# Shaping a minibinder against a BTB domain

The target was a BTB domain-containing protein from Acanthomorphata, the spiny-rayed fishes, and the sequence used may represent just one domain of it.

Target sequence: MDMAHVASHGKLLLQRLHEQREMDFLCDITIMVRDVEFRAHRNILAAFSKYFSSQAEKGQEITTLDPEKVSRYALEKLLEFIYTGQMNLSRYVCEALMTVQTS

Starting minibinder, 86 residues: MRTVRIRFRLKDGRIIEATLRYDPNDPRGLMDVTLRDVETGEEWEEEAYVDLSEPENVIYAAAFYVVYVLDVPIEGYRILSVEVEQ

The target's site combined a loop, Q86 to S90, with a largely nonpolar helical surface that included F48, F81, C94, L97 and M98. The binder met the loop with strand 4 and the residues after it, and laid helix 1 across the helical surface. Every structure and binding outcome here came from prediction, and none was measured.

Each mutant carried one or more swaps in the parent sequence, meaning the best binder up to that point.

## 1. A61S

A61S left predicted binding unchanged. In helix 1, serine rested against target L89 just as alanine had, so the added hydroxyl seemed tolerated but of little use beside a leucine. The swap was not kept.

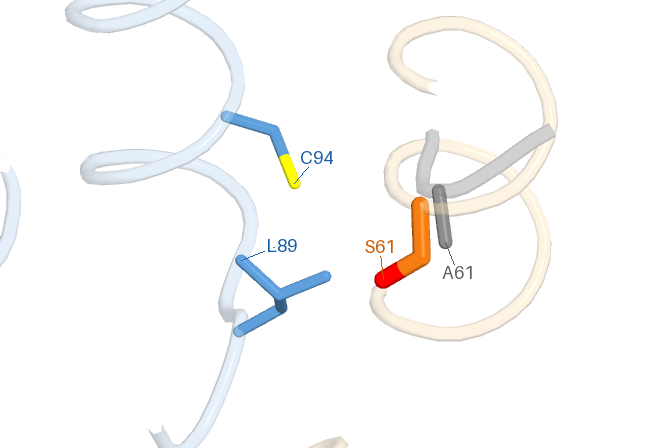
A61S beside target L89 and C94, with the old side chain in gray, the new one in orange and target residues in blue. Only one of the repeated predictions is pictured each time, with dashes for its possible hydrogen bonds; a bond that most other predictions lack is treated as absent in the text.

## 2. Y60H

With Y60H, predicted affinity held about level. The helix 1 tyrosine had lain against target R91 and C94 and hydrogen-bonded to R91. Histidine preserved the packing without the bond, suggesting that ring contact mattered more than the hydroxyl. The parent sequence kept Y60.

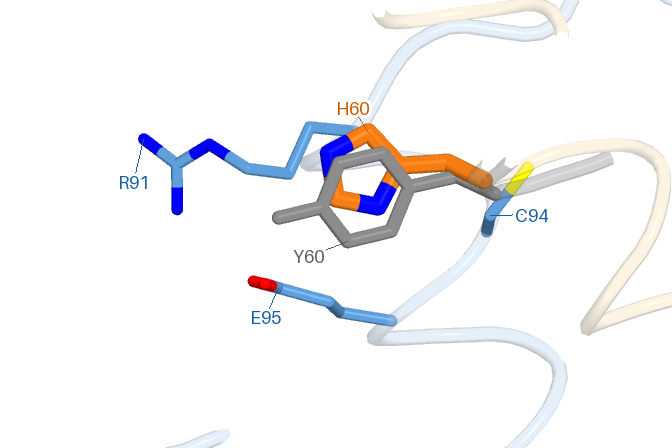
Y60H with target R91, C94 and E95.

## 3. A63L+F64Y+Y68Q

A63L+F64Y+Y68Q reduced predicted binding and was dropped. Along helix 1, A63 had grazed target M98, F64 had nestled among target F81, C94, L97 and M98, and Y68 had met target F48 and Q101. The mutant could not be placed reliably. Burying a hydroxyl at position 64 may have been costly, but no swap was tested separately.

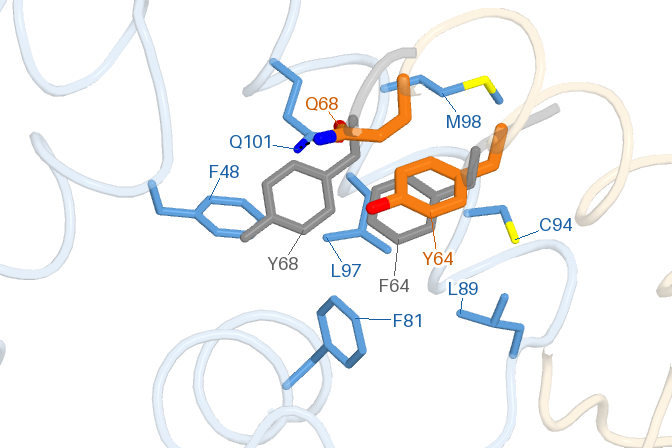
F64Y+Y68Q among target F48, F81, L97, M98 and Q101.

## 4. Y68R+I74A

Y68R+I74A improved predicted binding. In helix 1, arginine retained the contact with target F48 and added a hydrogen bond to its backbone, while giving up target Q101. At loop position 74, alanine still touched target M98 but no longer lay against T102.

Binder R28, Y49 and V50 also gained contacts with target N88. Arginine's long reach suits bonding to a backbone carbonyl, though either swap could have supplied the gain. Both entered the parent sequence.

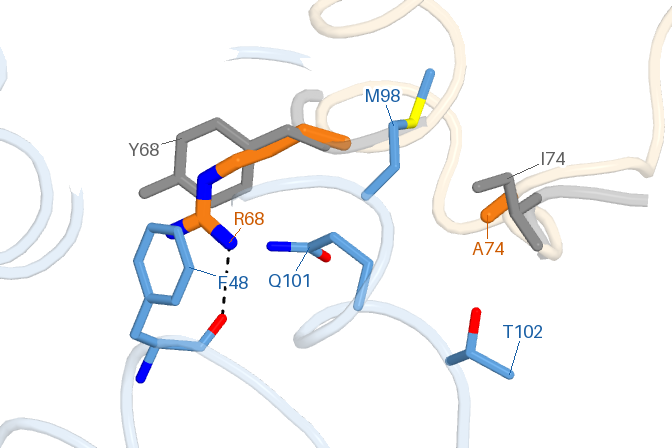
Y68R+I74A with target F48, M98, Q101 and T102.

## 5. F64I

With F64I, predicted affinity fell sharply. Isoleucine at this helix 1 position reached target C94, L97 and M98, but lost phenylalanine's contact with target F81. A shorter, branched side chain probably could not fill the space as the aromatic ring had. F64 stayed.

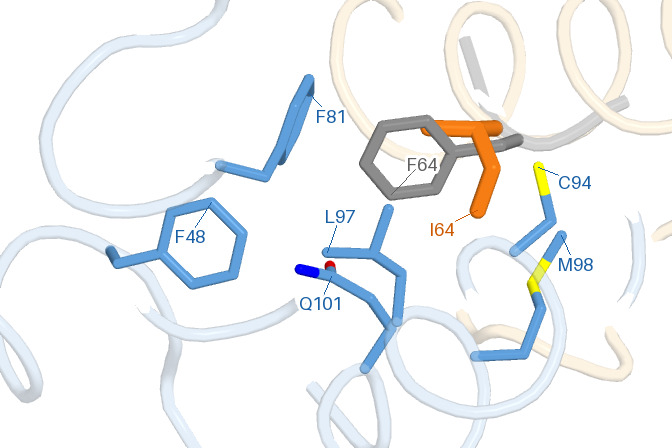
F64I among target F81, C94, L97 and M98.

## 6. Y49F

Y49F made no appreciable difference to predicted binding. This strand 4 residue lost its contact with target Q86, but still lay against target N88 and paired backbone to backbone with target L89. That pairing needs no hydroxyl, which may explain the tolerance. The swap was not adopted.

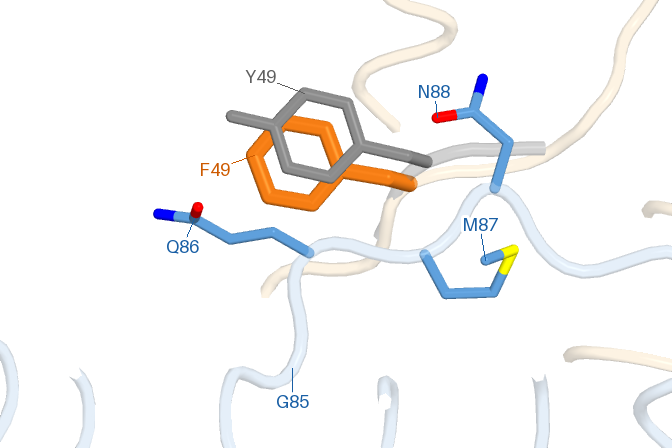
Y49F alongside target G85, Q86, M87 and N88.

## 7. Y65F

After Y65F, predicted binding was reduced. The helix 1 tyrosine had only brushed target F81, G85 and L89, whereas phenylalanine settled against L89. Meanwhile, binder Y49 lost target Q86, and binder V50 lost its backbone hydrogen bond to target N88. The hydroxyl may have helped align the binder with that loop, and the parent sequence kept it.

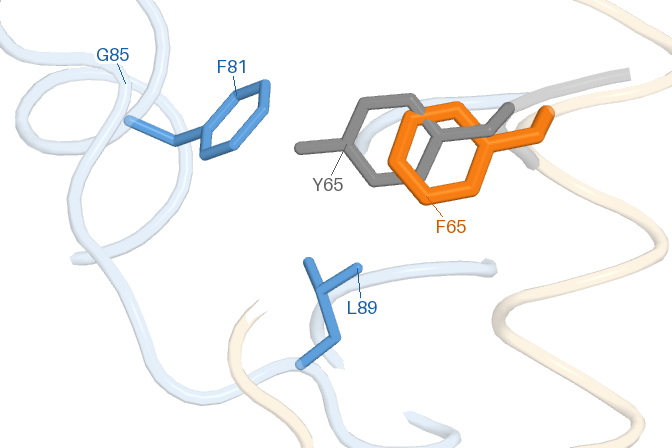
Y65F near target F81, G85 and L89.

## 8. D51Q+F64H+A74L

D51Q+F64H+A74L greatly reduced predicted binding and was discarded. Loop residue D51 had paired with the backbone of target L89, helical F64 had covered target F81, L97 and M98, and loop residue A74 had touched M98. No dependable bound arrangement emerged. Polar histidine in a greasy patch was a plausible cause, although the other swaps may have contributed.

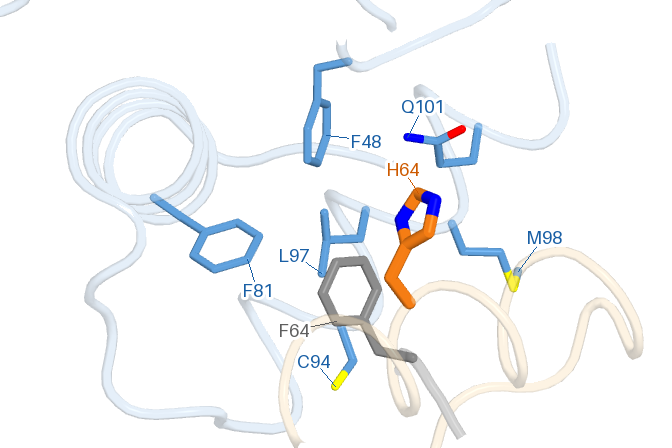
F64H among target F81, C94, L97 and M98.

## 9. R28D

For R28D, predicted affinity was essentially unchanged. This loop residue's backbone hydrogen bond with target N88 gave way to a marginal contact, and binder Y49 and V50 also let go of N88. Those contacts appeared dispensable in this mutant. R28 remained in the parent sequence.

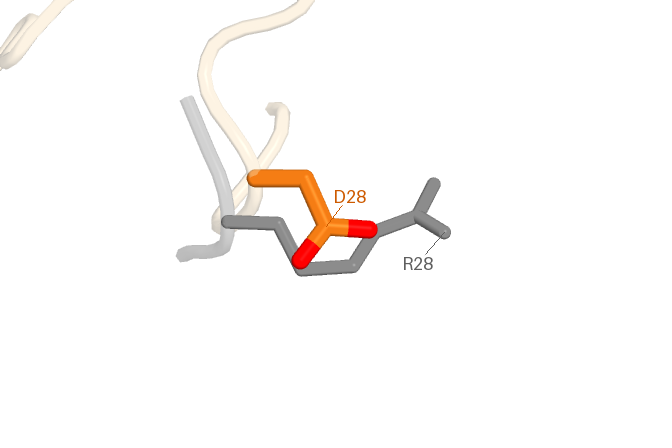
R28D, with no target residue near enough to draw.

## 10. A61V

With A61V, predicted affinity rose. Alanine in helix 1 had touched only target L89, while valine reached both L89 and C94, and binder F64 regained target C94. Valine's extra methyl groups probably filled a small nonpolar gap that serine had not. V61 joined the parent sequence.

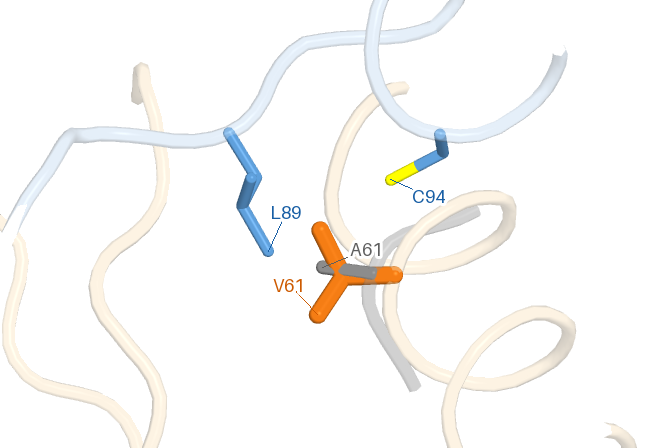
A61V beside target L89 and C94.

## 11. V72Q+P73H

V72Q+P73H lowered predicted affinity steeply and was not kept. Both loop residues had merely skimmed target T102, yet the mutant had no trustworthy placement. Such light contacts did not explain the loss, though removing a rigid proline may have loosened the loop.

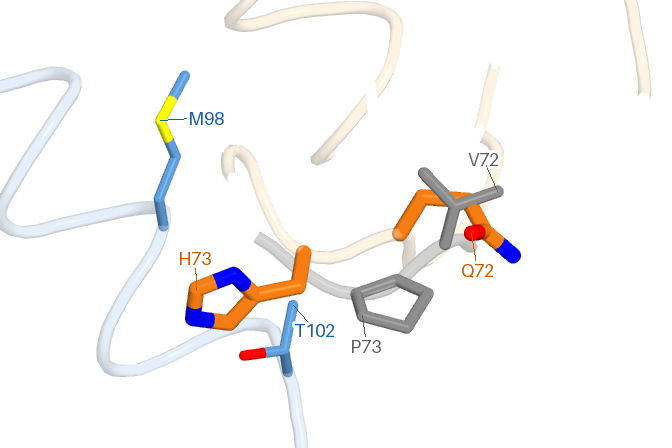
V72Q+P73H near target M98 and T102.

## 12. Y65F

Y65F, now made alongside V61, strongly reduced predicted binding. Tyrosine had lightly touched target F81 and L89, while phenylalanine grazed only L89. Binder R28 and V50 lost their backbone hydrogen bonds with target N88. Those bonds had also vanished harmlessly with R28D, so the contacts did not fully explain the result. Y65 was again retained.

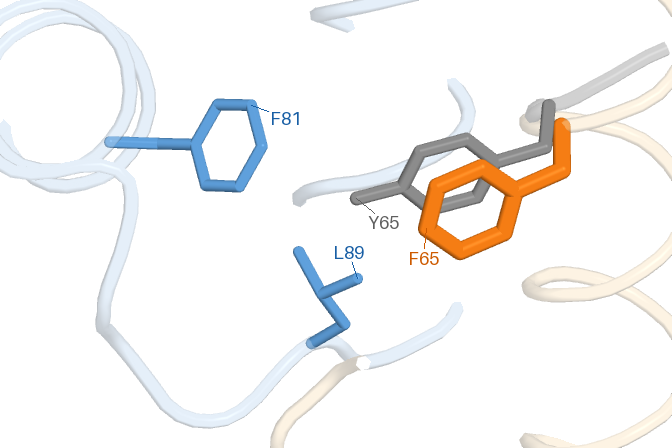
Y65F near target F81 and L89.

## 13. Y60D+R68T+V72N

With Y60D+R68T+V72N, predicted affinity fell far below that of the parent sequence, which was kept. Y60 had leaned on target R91, R68 had hydrogen-bonded to target Q101 and the F48 backbone, and V72 had brushed target T102. The mutant's position on the target was uncertain. Shorter side chains at 60 and 68 may have lacked the necessary reach, but the effects could not be separated.

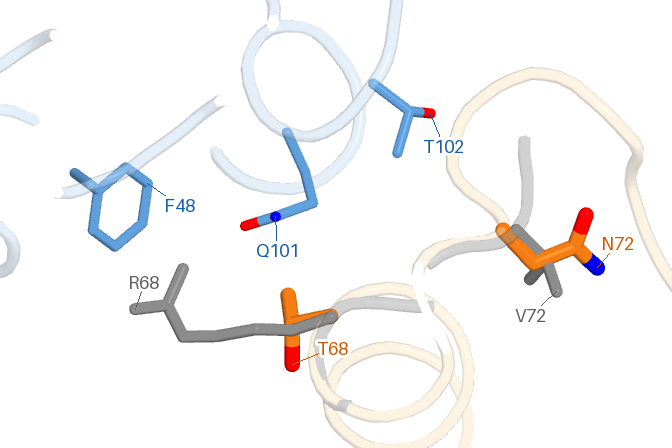
R68T+V72N laid onto the earlier design's pose, with target F48, Q101 and T102.

## 14. Y49F+F64V+V72E

Y49F+F64V+V72E left predicted binding much reduced and was set aside. Y49 had engaged target Q86, N88 and L89, F64 had sat among target F81, C94, L97 and M98, and V72 had skimmed target T102. No convincing complex was predicted. Since Y49F had earlier been neutral and F64I damaging, the small valine at 64 was a likely but unproven cause.

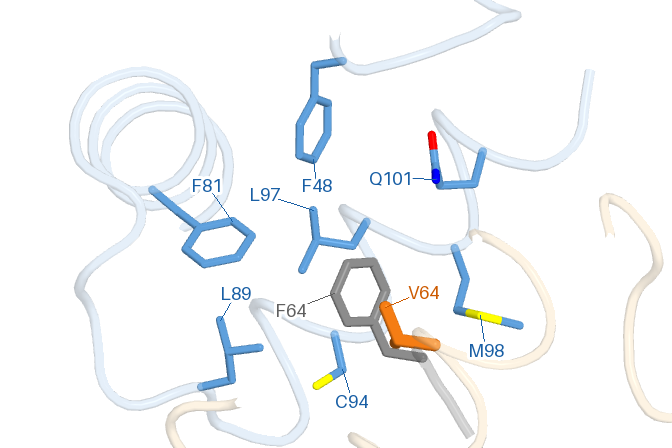
F64V among target F81, L89, C94, L97 and M98.

## 15. R28T+V50T+A74V

R28T+V50T+A74V, all in binder loops, brought a large fall in predicted affinity. T28 lost the backbone hydrogen bond with target N88, and V74 kept target M98 but lost a backbone bond with T102. T50 gained a hydrogen bond to the backbone of target L89, while binder D51 lost its own. Threonine may have disrupted that pairing, although its effect was not isolated. None of the swaps was kept.

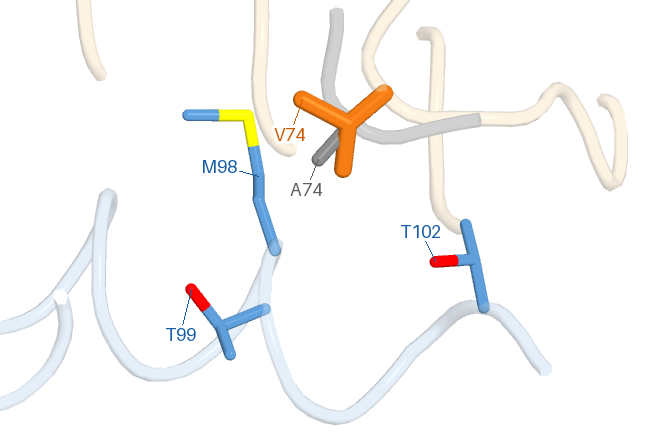
A74V with target M98, T99 and T102.

## 16. R28F

R28F cut predicted affinity severely and was rejected. The loop's backbone hydrogen bond with target N88 survived, and binder Y77 gained a contact with target M98, so the contacts offered no explanation. Because aspartate had been tolerated, this position may prefer a charged side chain to a hydrophobic ring.

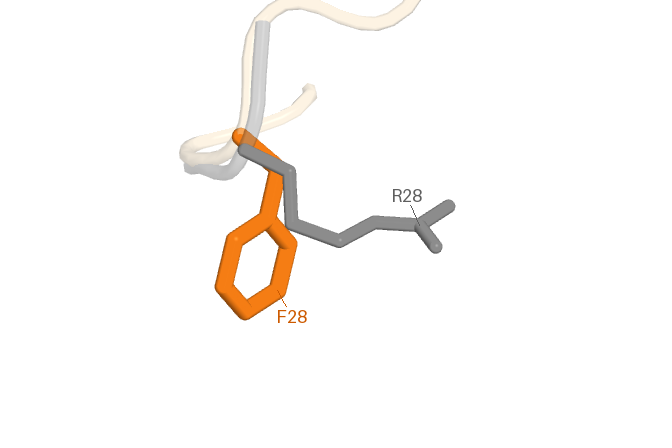
R28F, with no target residue close enough to show.

## 17. L30G+Y49M+Y60W

With L30G+Y49M+Y60W, predicted binding improved. In helix 1, tyrosine had touched only target R91, whereas tryptophan's larger ring spread over R91, C94, E95 and M98. In strand 4, flexible methionine gave up a hydrogen bond to target Q86 but lay along Q86, M87 and N88, preserving the backbone pairing with L89.

Position 30, in strand 3, made no consistent target contact before or after. Broader packing plausibly explained the gain, though no single swap could be credited. All three were kept.

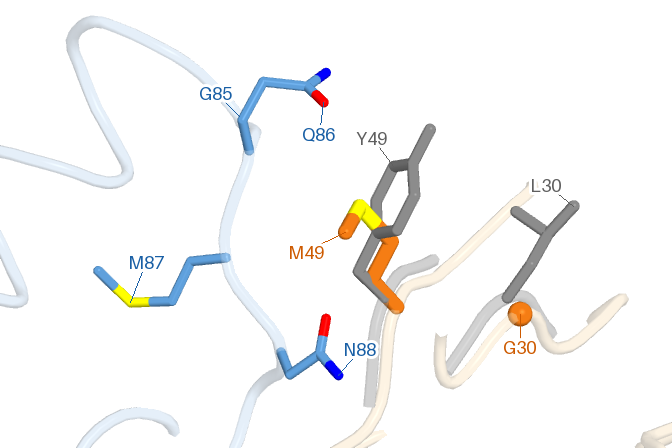
L30G+Y49M with target G85, Q86, M87 and N88.

## What this target wants from a binder

The best design carried L30G+Y49M+Y60W+A61V+Y68R+I74A. Its predicted binding was greatly improved over the start, and its interface was modelled with confidence.

Final sequence: MRTVRIRFRLKDGRIIEATLRYDPNDPRGGMDVTLRDVETGEEWEEEAMVDLSEPENVIWVAAFYVVRVLDVPAEGYRILSVEVEQ

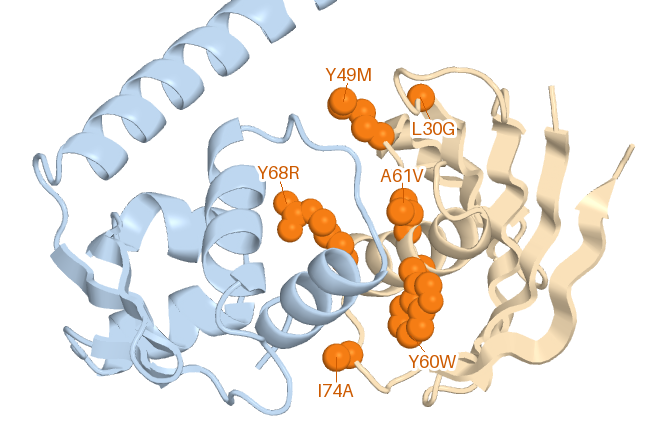
The whole final complex, with the target in pale blue, the binder in pale orange and side chains that differ from the start as orange spheres.

The predictions favored a hydrophobic face on binder helix 1: phenylalanine at 64 reaching target F81, L97 and M98, a compact valine at 61 against target L89 and C94, and an aromatic ring at 60 over target R91. Beside it, binder positions 49 and 51 paired with the backbone of target L89, with an aromatic residue or methionine accepted at 49.

At the rim, the favored design used a long hydrogen-bond donor, R68, for target F48 and Q101, an acidic D71 for target K50, and a small A74 against target M98. D71 was never varied, and G30, M49, W60, R68 and A74 were supported only in combination.

The predictions argued against replacing the ring at binder position 64 with a branched side chain, removing the hydroxyl at 65, or placing phenylalanine at 28. They also suggested caution at 72 and 73, where direct contact was slight but every combination that altered them sharply reduced predicted binding.